# Reading a nanobody interface on UDP-glucose 4-epimerase

The surface this nanobody covers is one face of a helix, the edge of a neighbouring strand and a few nearby loop residues. It belongs to UDP-glucose 4-epimerase from Paraburkholderia, of which the sequence here may be a single domain.

Target: MSLNGTISGAAWTVIAETVPAPQGGFGCRIHVSYAPPEAQFTREFTHHSTFENETTAILEGLREGVLWVELKTRRAFHM

Starting nanobody: QVKLEESGGGSVQTGGSLRLTCAASGRISDIFFRGWFRQAPGKEREFVSGIFLSGKYKGYADSVKGRFTISRDNAKNTVDLQMNSLKPEDTAIYYCAAVRLRPGRPISAEDIYWGQGTQVTVSS

The two are predicted to dock like this:
């Protein structure tokens, strides 16, 4: 009974899935992969906030995943 | 304030197609998301598809990926959902949504603008 959403690009994918929180409300698990030709990166994390409804949780999870992609695509090639 | 108006709902048989349109009016300069949610009888409202960051990112729920396509027309200020290969499980009220960006804060329910909803019914 979770909500999910996927945003995909040529070298990256964001998957968000809502999860019930133990104290009530909903969190969001976010899986981000970024795989340009010279490097690969995968990260999974849970959004730091808890939400009263799944609608805000899924929207915030997808937003947070997109922000991670924006950050990585700006800096991922310079180690 | 943003106002949203859905059109294009209706009844079709399994395998059919429908195209939903959401027209927006009002102040949309701070909107970061436009898209669609749906609600079947007795169920919670669920994410279907959306466009983030003024069209840069498009997302889909797993249950509709590959069958539904979201697009936008900036000149008409509309967001469309093309729904192909429809199944009875897609039967729901479809709600257009727009979400404003408030920097530095998580999204709350007050940041979401909803349309009135349009019924989609898919028969066997």
């Amino acid at each position: 009974m979770s909500l999910n959403g996927t945003i995909s690009g040529a070298a990256w994918t964001v998957i968000a899935e809502t999860v019930p929180a133990p104290q009530g409300g909903f969190g969001c698990r976010i899986h981000v992969s970024y795989a340009p030709p010279e490097a690969q990166f995968t990260r999974e994390f849970t959004h730091h906030s808890t939400f009263e409804n799944e609608t805000t949780a899924i929207l915030e999870g997808l937003r947070e995943g997109v922000l991670w992609v924006e950050l990585k695509t700006r800096r991922a090639f310079h180690m | 304030q943003v106002k949203l108006e859905e059109s294009g709902g209706g009844s079709v048989q399994t395998g059919g197609s429908l195209r939903l349109t959401c027209a927006a009016s009002g102040r949309i300069s701070d909107i970061f998301f436009r898209g669609w949610f749906r609600q079947a009888p007795g169920k919670e409202r669920e994410f279907v598809s959306g466009i983030f960051l003024s069209g840069k990112y498009k997302g889909y729920a797993d249950s509709v990926k590959g069958r539904f396509t979201i697009s936008r027309d900036n000149a008409k200020n509309t967001v469309d959902l093309q729904m192909n290969s429809l199944k009875p499980e897609d039967t729901a009220i479809y709600y257009c949504a727009a979400v404003r960006l408030r920097p530095g804060r998580p999204i709350s329910a007050e940041d979401i603008y909803w349309g009135q909803g349009t019924q989609v019914t898919v028969s066997s």

Nothing here is tested at the bench: all structures and effects on binding are computed predictions. Residues are numbered sequentially along each chain, without an antibody numbering scheme. Each step edits the reference, the best nanobody so far, beginning with the starting design.

## Step 1: F52Y and A109D

Problem: Would F52Y with A109D be expected to raise or lower binding?

Solution: Lower it sharply, most likely. In the reference, CDR2's Phe52 rests against target Ile7 and Leu62, while CDR3's Ala109 grazes target Asn53 and Thr56. The edits add a hydroxyl and a negative charge, but the variant has no reliable docked arrangement to show what either does.

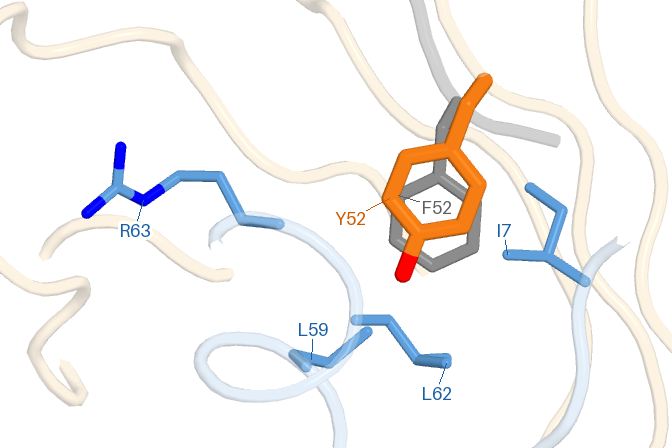
F52Y near target Ile7, Leu59, Leu62 and Arg63, with the old side chain gray, the new one orange and target residues blue. These views use one predicted model apiece and draw its polar contacts as dashes; a bond that most other predictions lack is treated as absent in the text.

## Step 2: F52Y, K58T and A109D

Problem: Can a variant with F52Y, K58T and A109D out-bind the reference?

Solution: No, it is predicted to fall far short. The additional edit shortens and neutralises CDR2's Lys58, which brushes target Thr6, Ile7 and Ser8. Placement remains uncertain, so threonine does not rescue the previous pair.

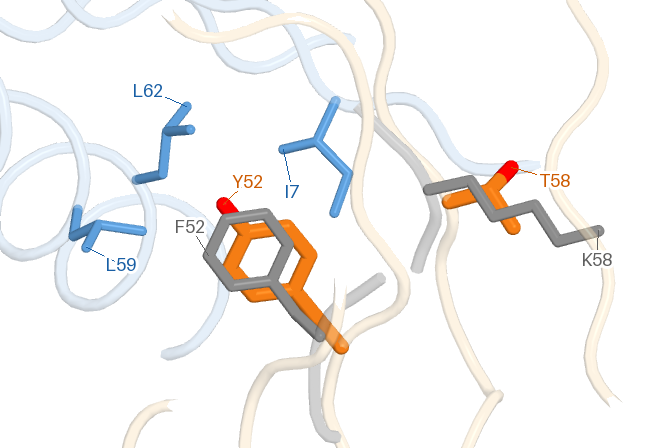
F52Y and K58T with target Ile7, Leu59 and Leu62.

## Step 3: F52W, G59S and I107M

Problem: Is complex formation favoured or disfavoured by F52W, G59S and I107M?

Solution: Strongly disfavoured, in the prediction. CDR3's Ile107 normally nestles against target Leu59 and Glu60, its backbone hydrogen-bonding to that glutamate. Methionine is more flexible, while tryptophan and serine both enlarge CDR2. No convincing complex emerges, and any of these could be responsible.

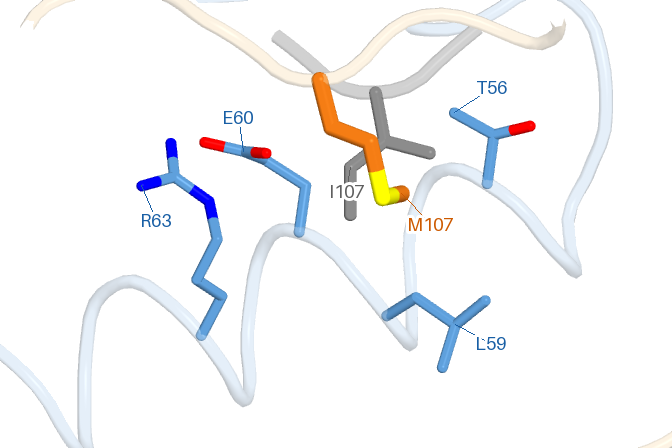
I107M with target Thr56, Leu59, Glu60 and Arg63.

## Step 4: L53G, G59S and I107L

Problem: Do L53G, G59S and I107L strengthen the binder's hold?

Solution: No, predicted binding gets much weaker, and the docking is unresolved. Glycine removes the CDR2 side chain touching target Val66 and Glu70, and leucine shifts the branching at binder position 107. G59S recurs too, adding a side chain near target Thr6 and Ile7.

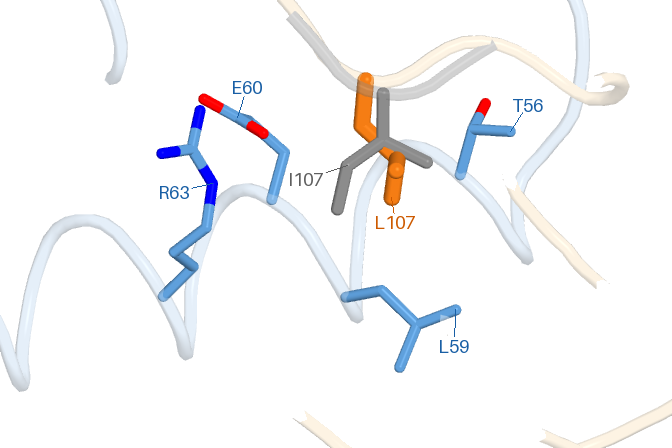
I107L with target Thr56, Leu59, Glu60 and Arg63.

## Step 5: F32W, K56H and Y57I

Problem: Determine whether F32W, K56H and Y57I together retain, exceed or fall short of the reference's binding.

Solution: They fall far short in the model. CDR1's Trp32 still meets target Arg63, and CDR2's Ile57 keeps the tyrosine's contacts with target Ile7, Trp12 and Val66. Target Glu70, however, loses its hydrogen bond from Tyr57 and its salt bridge from Lys56. Binder Leu53 also leaves the helix, and binder Asp62 loses a hydrogen bond to target Asn4. Keeping the greasy contacts of position 57 is apparently not enough.

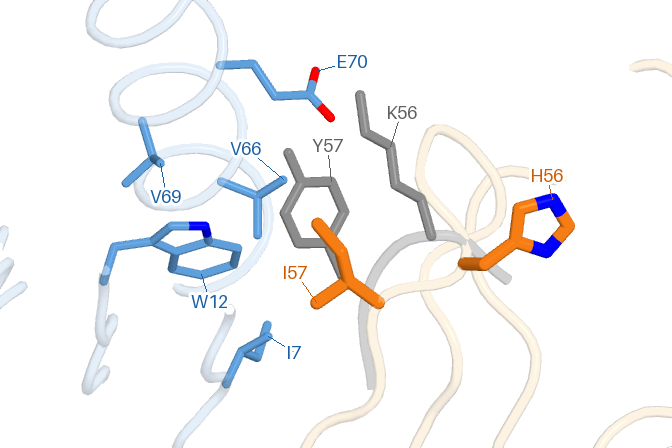
Y57I and K56H with target Ile7, Trp12, Val66 and Glu70.

## Step 6: L53D and Y57R

Problem: Should we expect L53D with Y57R to raise or lower binding?

Solution: Lower it greatly, most likely. Aspartate replaces a leucine beside the target's acidic Glu70. Arginine could pair with that glutamate, but gives up the ring lying on target Ile7, Trp12 and Val66. Charges may suit this largely nonpolar patch poorly, though no dependable structure confirms it.

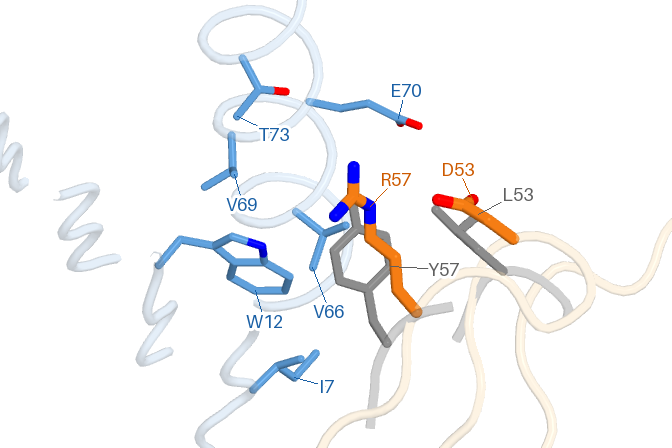
Y57R and L53D with target Ile7, Trp12, Val66 and Glu70.

## Step 7: Y57H, K58M and I107T

Problem: Can the Y57H, K58M and I107T variant out-bind the reference?

Solution: No, its predicted binding is far poorer, with no settled position on the target. Histidine may not reach target Glu70 as tyrosine does, methionine removes a peripheral charge, and threonine offers target Leu59 less hydrocarbon. We cannot separate these effects.

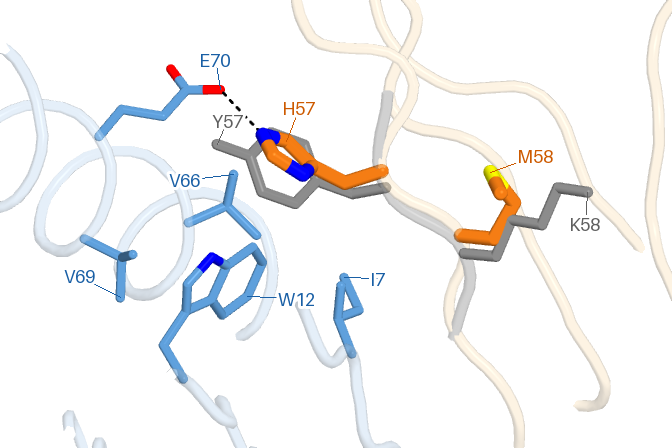
Y57H and K58M with target Ile7, Trp12, Val66 and Glu70.

## Step 8: G59E, P106A and I107A

Problem: Do G59E, P106A and I107A favour or disfavour the complex?

Solution: They heavily disfavour it in the calculation, which finds no credible arrangement. The alanines trim CDR3 where Pro106 meets target Phe51 and Ile107 meets the helix. Glutamate adds bulk and charge beside the target strand. Lost packing and crowding are both plausible.

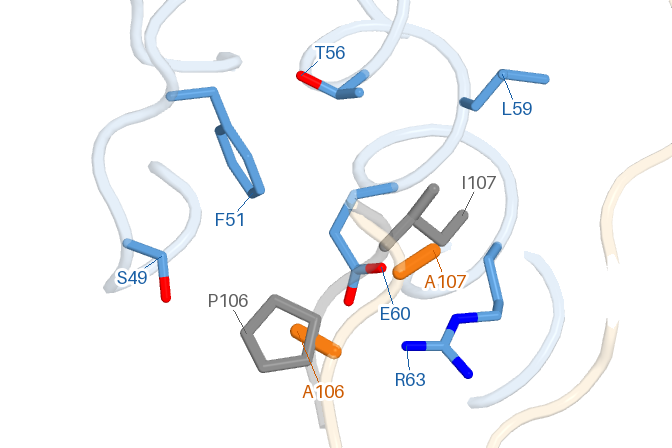
I107A and P106A, overlaid on the reference's pose, with target Phe51, Leu59, Glu60 and Arg63.

## Step 9: G59N and S108Q

Problem: Does G59N with S108Q tighten the binder's grip?

Solution: No, binding is predicted to weaken greatly, leaving the docking uncertain. Both original residues make only glancing contact, Ser108 with target Thr56. But binder Gly59 adjoins Tyr60, whose backbone hydrogen-bonds to the backbone of target Thr6. A side chain here might disturb that close approach.

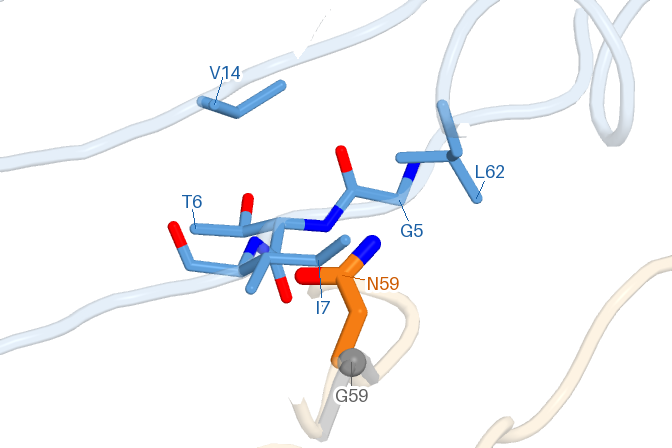
G59N, overlaid on the reference's pose, with target Gly5, Thr6, Ile7 and Leu62.

## Step 10: F32G, Y57W and G59Q

Problem: Determine how F32G, Y57W and G59Q together compare with the reference in binding.

Solution: They are expected to fall far short. F32G removes the ring against target Arg63, Y57W replaces the hydroxyl serving target Glu70 with a broader ring system, and G59Q again fills the space beside the strand. Without a trustworthy complex, blame stays unassigned.

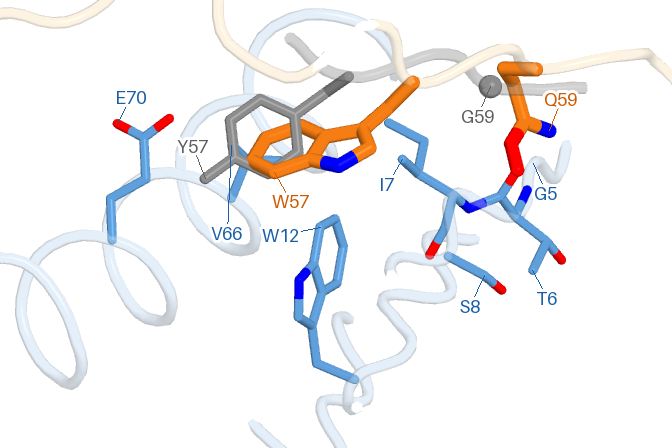
Y57W and G59Q with target Thr6, Ile7, Trp12, Val66 and Glu70.

## Step 11: I31V, L101Y and A109D

Problem: Would I31V, L101Y and A109D be expected to raise or lower binding?

Solution: Raise it, most likely. Binder Asp109 hydrogen-bonds to target Asn53, which alanine's methyl group cannot do, and Ile107 gains contact with target Arg63. CDR1 position 31 makes no lasting contact before or after, and CDR3's Tyr101 gives up leucine's faint touch on target Arg63. The new hydrogen bond is an attractive explanation, but no edit is isolated. All three enter the reference.

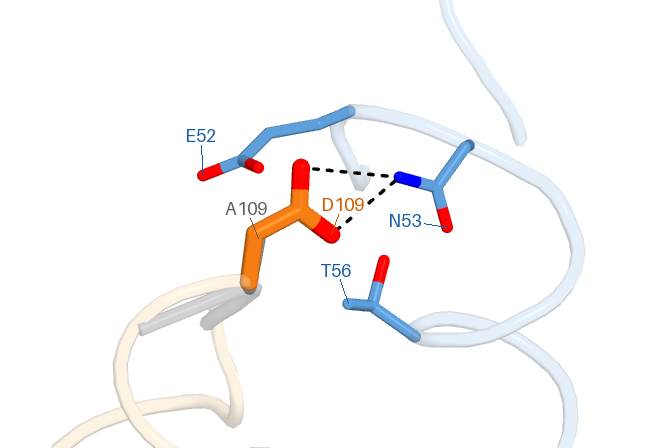
A109D with target Glu52, Asn53 and Thr56.

## Step 12: S108T and D109N

Problem: Can S108T with D109N out-bind the new reference?

Solution: No, the prediction is roughly a tie. Thr108 skims target Thr56 as serine does, while Asn109 keeps the hydrogen bond to target Asn53 and adds one to Glu52. This suggests that binder position 109 does not need a negative charge. The reference is unchanged.

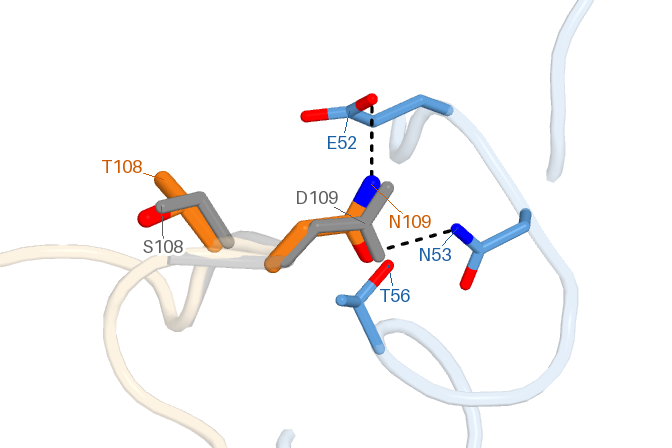
D109N and S108T with target Glu52, Asn53 and Thr56.

## Step 13: R34M and F52Y

Problem: Is complex formation favoured or disfavoured by R34M with F52Y?

Solution: Favoured, according to the model. Tyr52 lies against target Val66, where phenylalanine meets Ile7 and Leu62. Binder Lys58 forms a backbone-to-backbone hydrogen bond with target Ser8, Tyr57 reaches target Gly9, and framework Arg45 reaches target Thr55. Meanwhile, binder Leu53 leaves the helix and Lys56 loses its salt bridge.

Neither residue at CDR1 position 34 holds the target, so any effect there is probably indirect. Recall that F52Y and A109D fare badly in steps 1 and 2: their value evidently depends on the rest of the binder. Both R34M and F52Y join the reference.

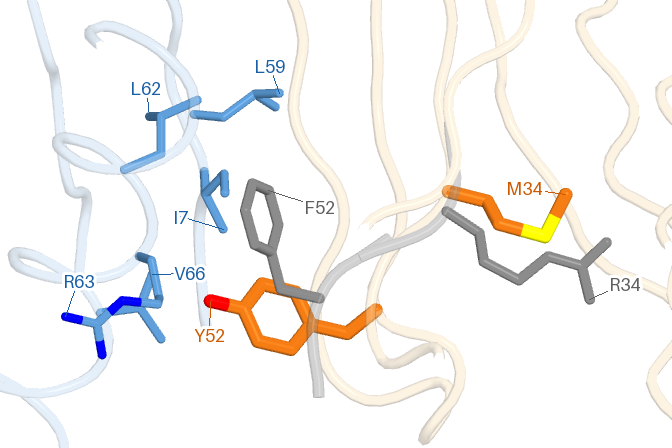
F52Y and R34M with target Ile7, Leu62, Arg63 and Val66.

## Step 14: M34R, K56G and K58T

Problem: Do M34R, K56G and K58T strengthen the hold on the target?

Solution: No, computed binding gets much weaker. Binder positions 34 and 56 have no steady contact either way, and Thr58 preserves the backbone bond to target Ser8. Tyr52 gains target Arg63, but Arg45 loses target Thr55, and both Asp109 and Ile112 lose target Thr56. Restoring arginine beside Tyr52 echoes steps 1 and 2, although the edited residues' own contacts do not explain the drop.

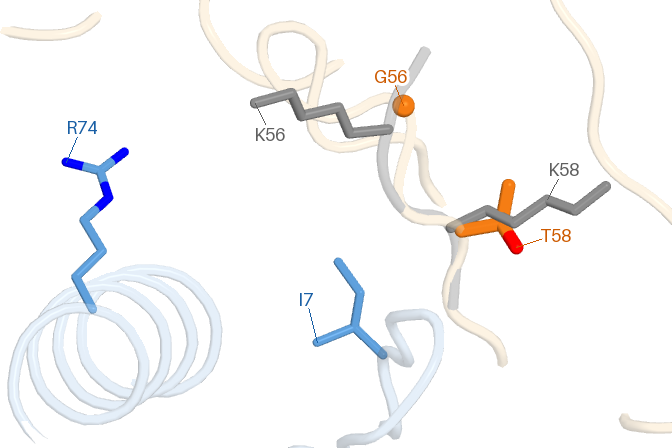
K58T and K56G with target Ile7 and Arg74.

## Step 15: Y57E and G59L

Problem: Determine whether Y57E with G59L retains, exceeds or falls short of the reference's binding.

Solution: It is predicted to fall far short, with no reliable docking. Tyr57 spans target Ile7, Ser8, Gly9, Trp12 and Val66 while hydrogen-bonding to Glu70. Glutamate would sacrifice that ring and face a like charge, and leucine may crowd the strand.

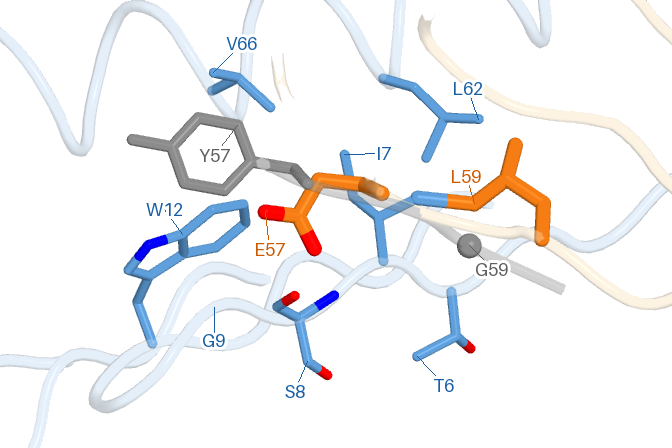
Y57E and G59L with target Ile7, Trp12, Leu62 and Val66.

## Step 16: G59R and D109Q

Problem: Are G59R and D109Q expected to raise or lower binding?

Solution: Lower it steeply, most likely. The reference's Asp109 now hydrogen-bonds to target Thr56 and sits near target Glu52. Glutamine would relieve that charge repulsion, but arginine puts a long side chain beside target Thr6 and Ile7. The latter is the likelier culprit, though the complex is too uncertain to tell.

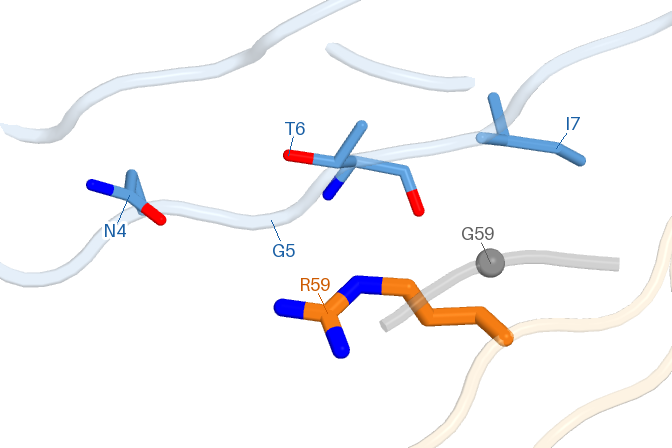
G59R with target Asn4, Gly5, Thr6 and Ile7.

## Step 17: Y52R, G59L and S108Y

Problem: Can a variant with Y52R, G59L and S108Y out-bind the reference?

Solution: No, it trails far behind in predicted binding and finds no clear placement. Arginine replaces the ring on target Val66 with a charge, while leucine and tyrosine enlarge small residues near target Ile7 and Thr56 respectively. Each could spoil the fit.

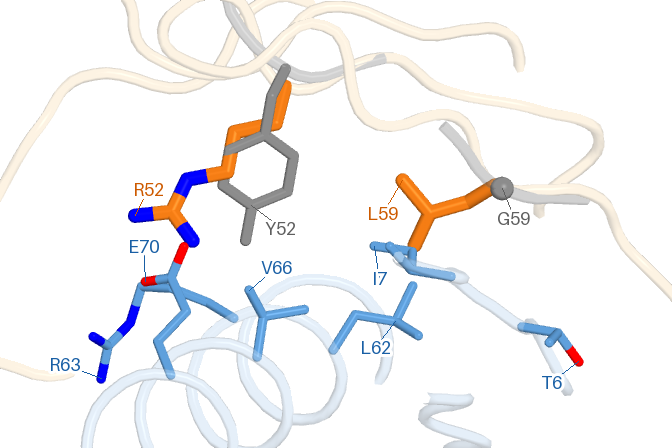
G59L and Y52R, overlaid on the reference's pose, with target Thr6, Ile7, Arg63 and Val66.

## Step 18: F33V, G59D and I112V

Problem: Do F33V, G59D and I112V favour or disfavour complex formation?

Solution: They strongly disfavour it in the prediction, and no convincing complex appears. The valines shrink CDR1's Phe33 and CDR3's Ile112, which both cover target Leu59. Aspartate again replaces the binder's glycine, so thinner packing and crowding may both contribute.

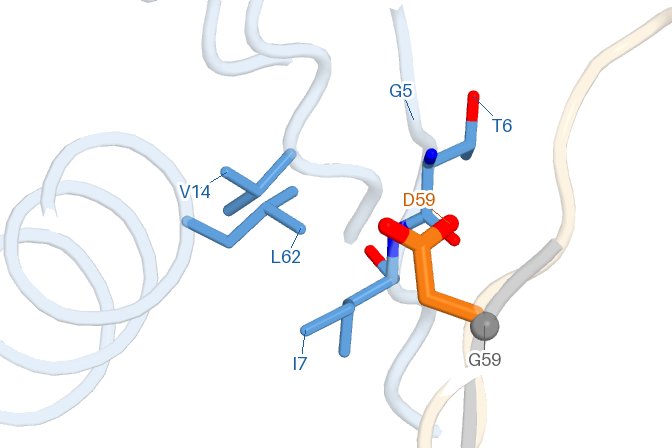
G59D, overlaid on the reference's pose, with target Gly5, Thr6, Ile7 and Leu62.

## What this target wants

The best design comes from step 13 and carries I31V, R34M, F52Y, L101Y and A109D. It is predicted to bind far better than the start, with a confidently modelled interface.

Final nanobody: QVKLEESGGGSVQTGGSLRLTCAASGRISDVFFMGWFRQAPGKEREFVSGIYLSGKYKGYADSVKGRFTISRDNAKNTVDLQMNSLKPEDTAIYYCAAVRYRPGRPISDEDIYWGQGTQVTVSS

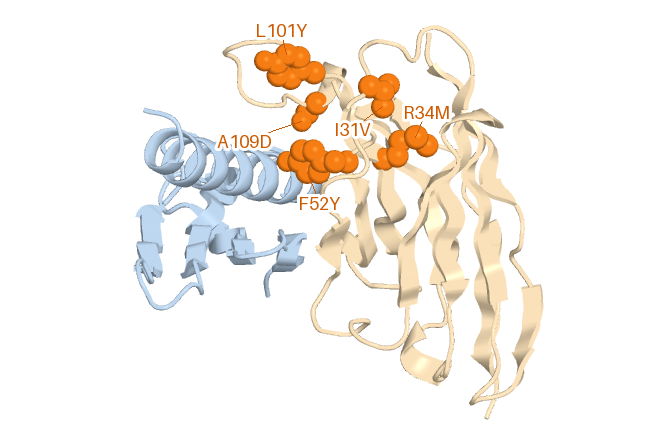
The final complex, with the target pale blue, the binder pale orange and the side chains that differ from the start as orange spheres.

The predictions favour broad nonpolar cover for the target helix. Binder Phe33, Phe37, Val99, Ile107 and Ile112 surround target Leu59, while Phe47 covers target Ile58 and Leu62, Trp114 meets target Thr55, and Phe32 meets target Arg63. Binder position 57 suits tyrosine, with its ring on the nonpolar patch and its hydroxyl available to target Glu70. Tyr52 is favoured in the company of Met34, and position 109 accepts a short hydrogen-bonding side chain, either aspartate or asparagine.

Along the target strand, the predictions favour backbone pairing through binder Lys58 and Tyr60, with glycine between them. Every variant replacing Gly59, Tyr57 or Ile107 fares far worse, though always with other edits present. On that evidence, avoid adding a side chain at binder position 59, exchanging Tyr57 or thinning the hydrophobic cover, and judge each edit together with its neighbours.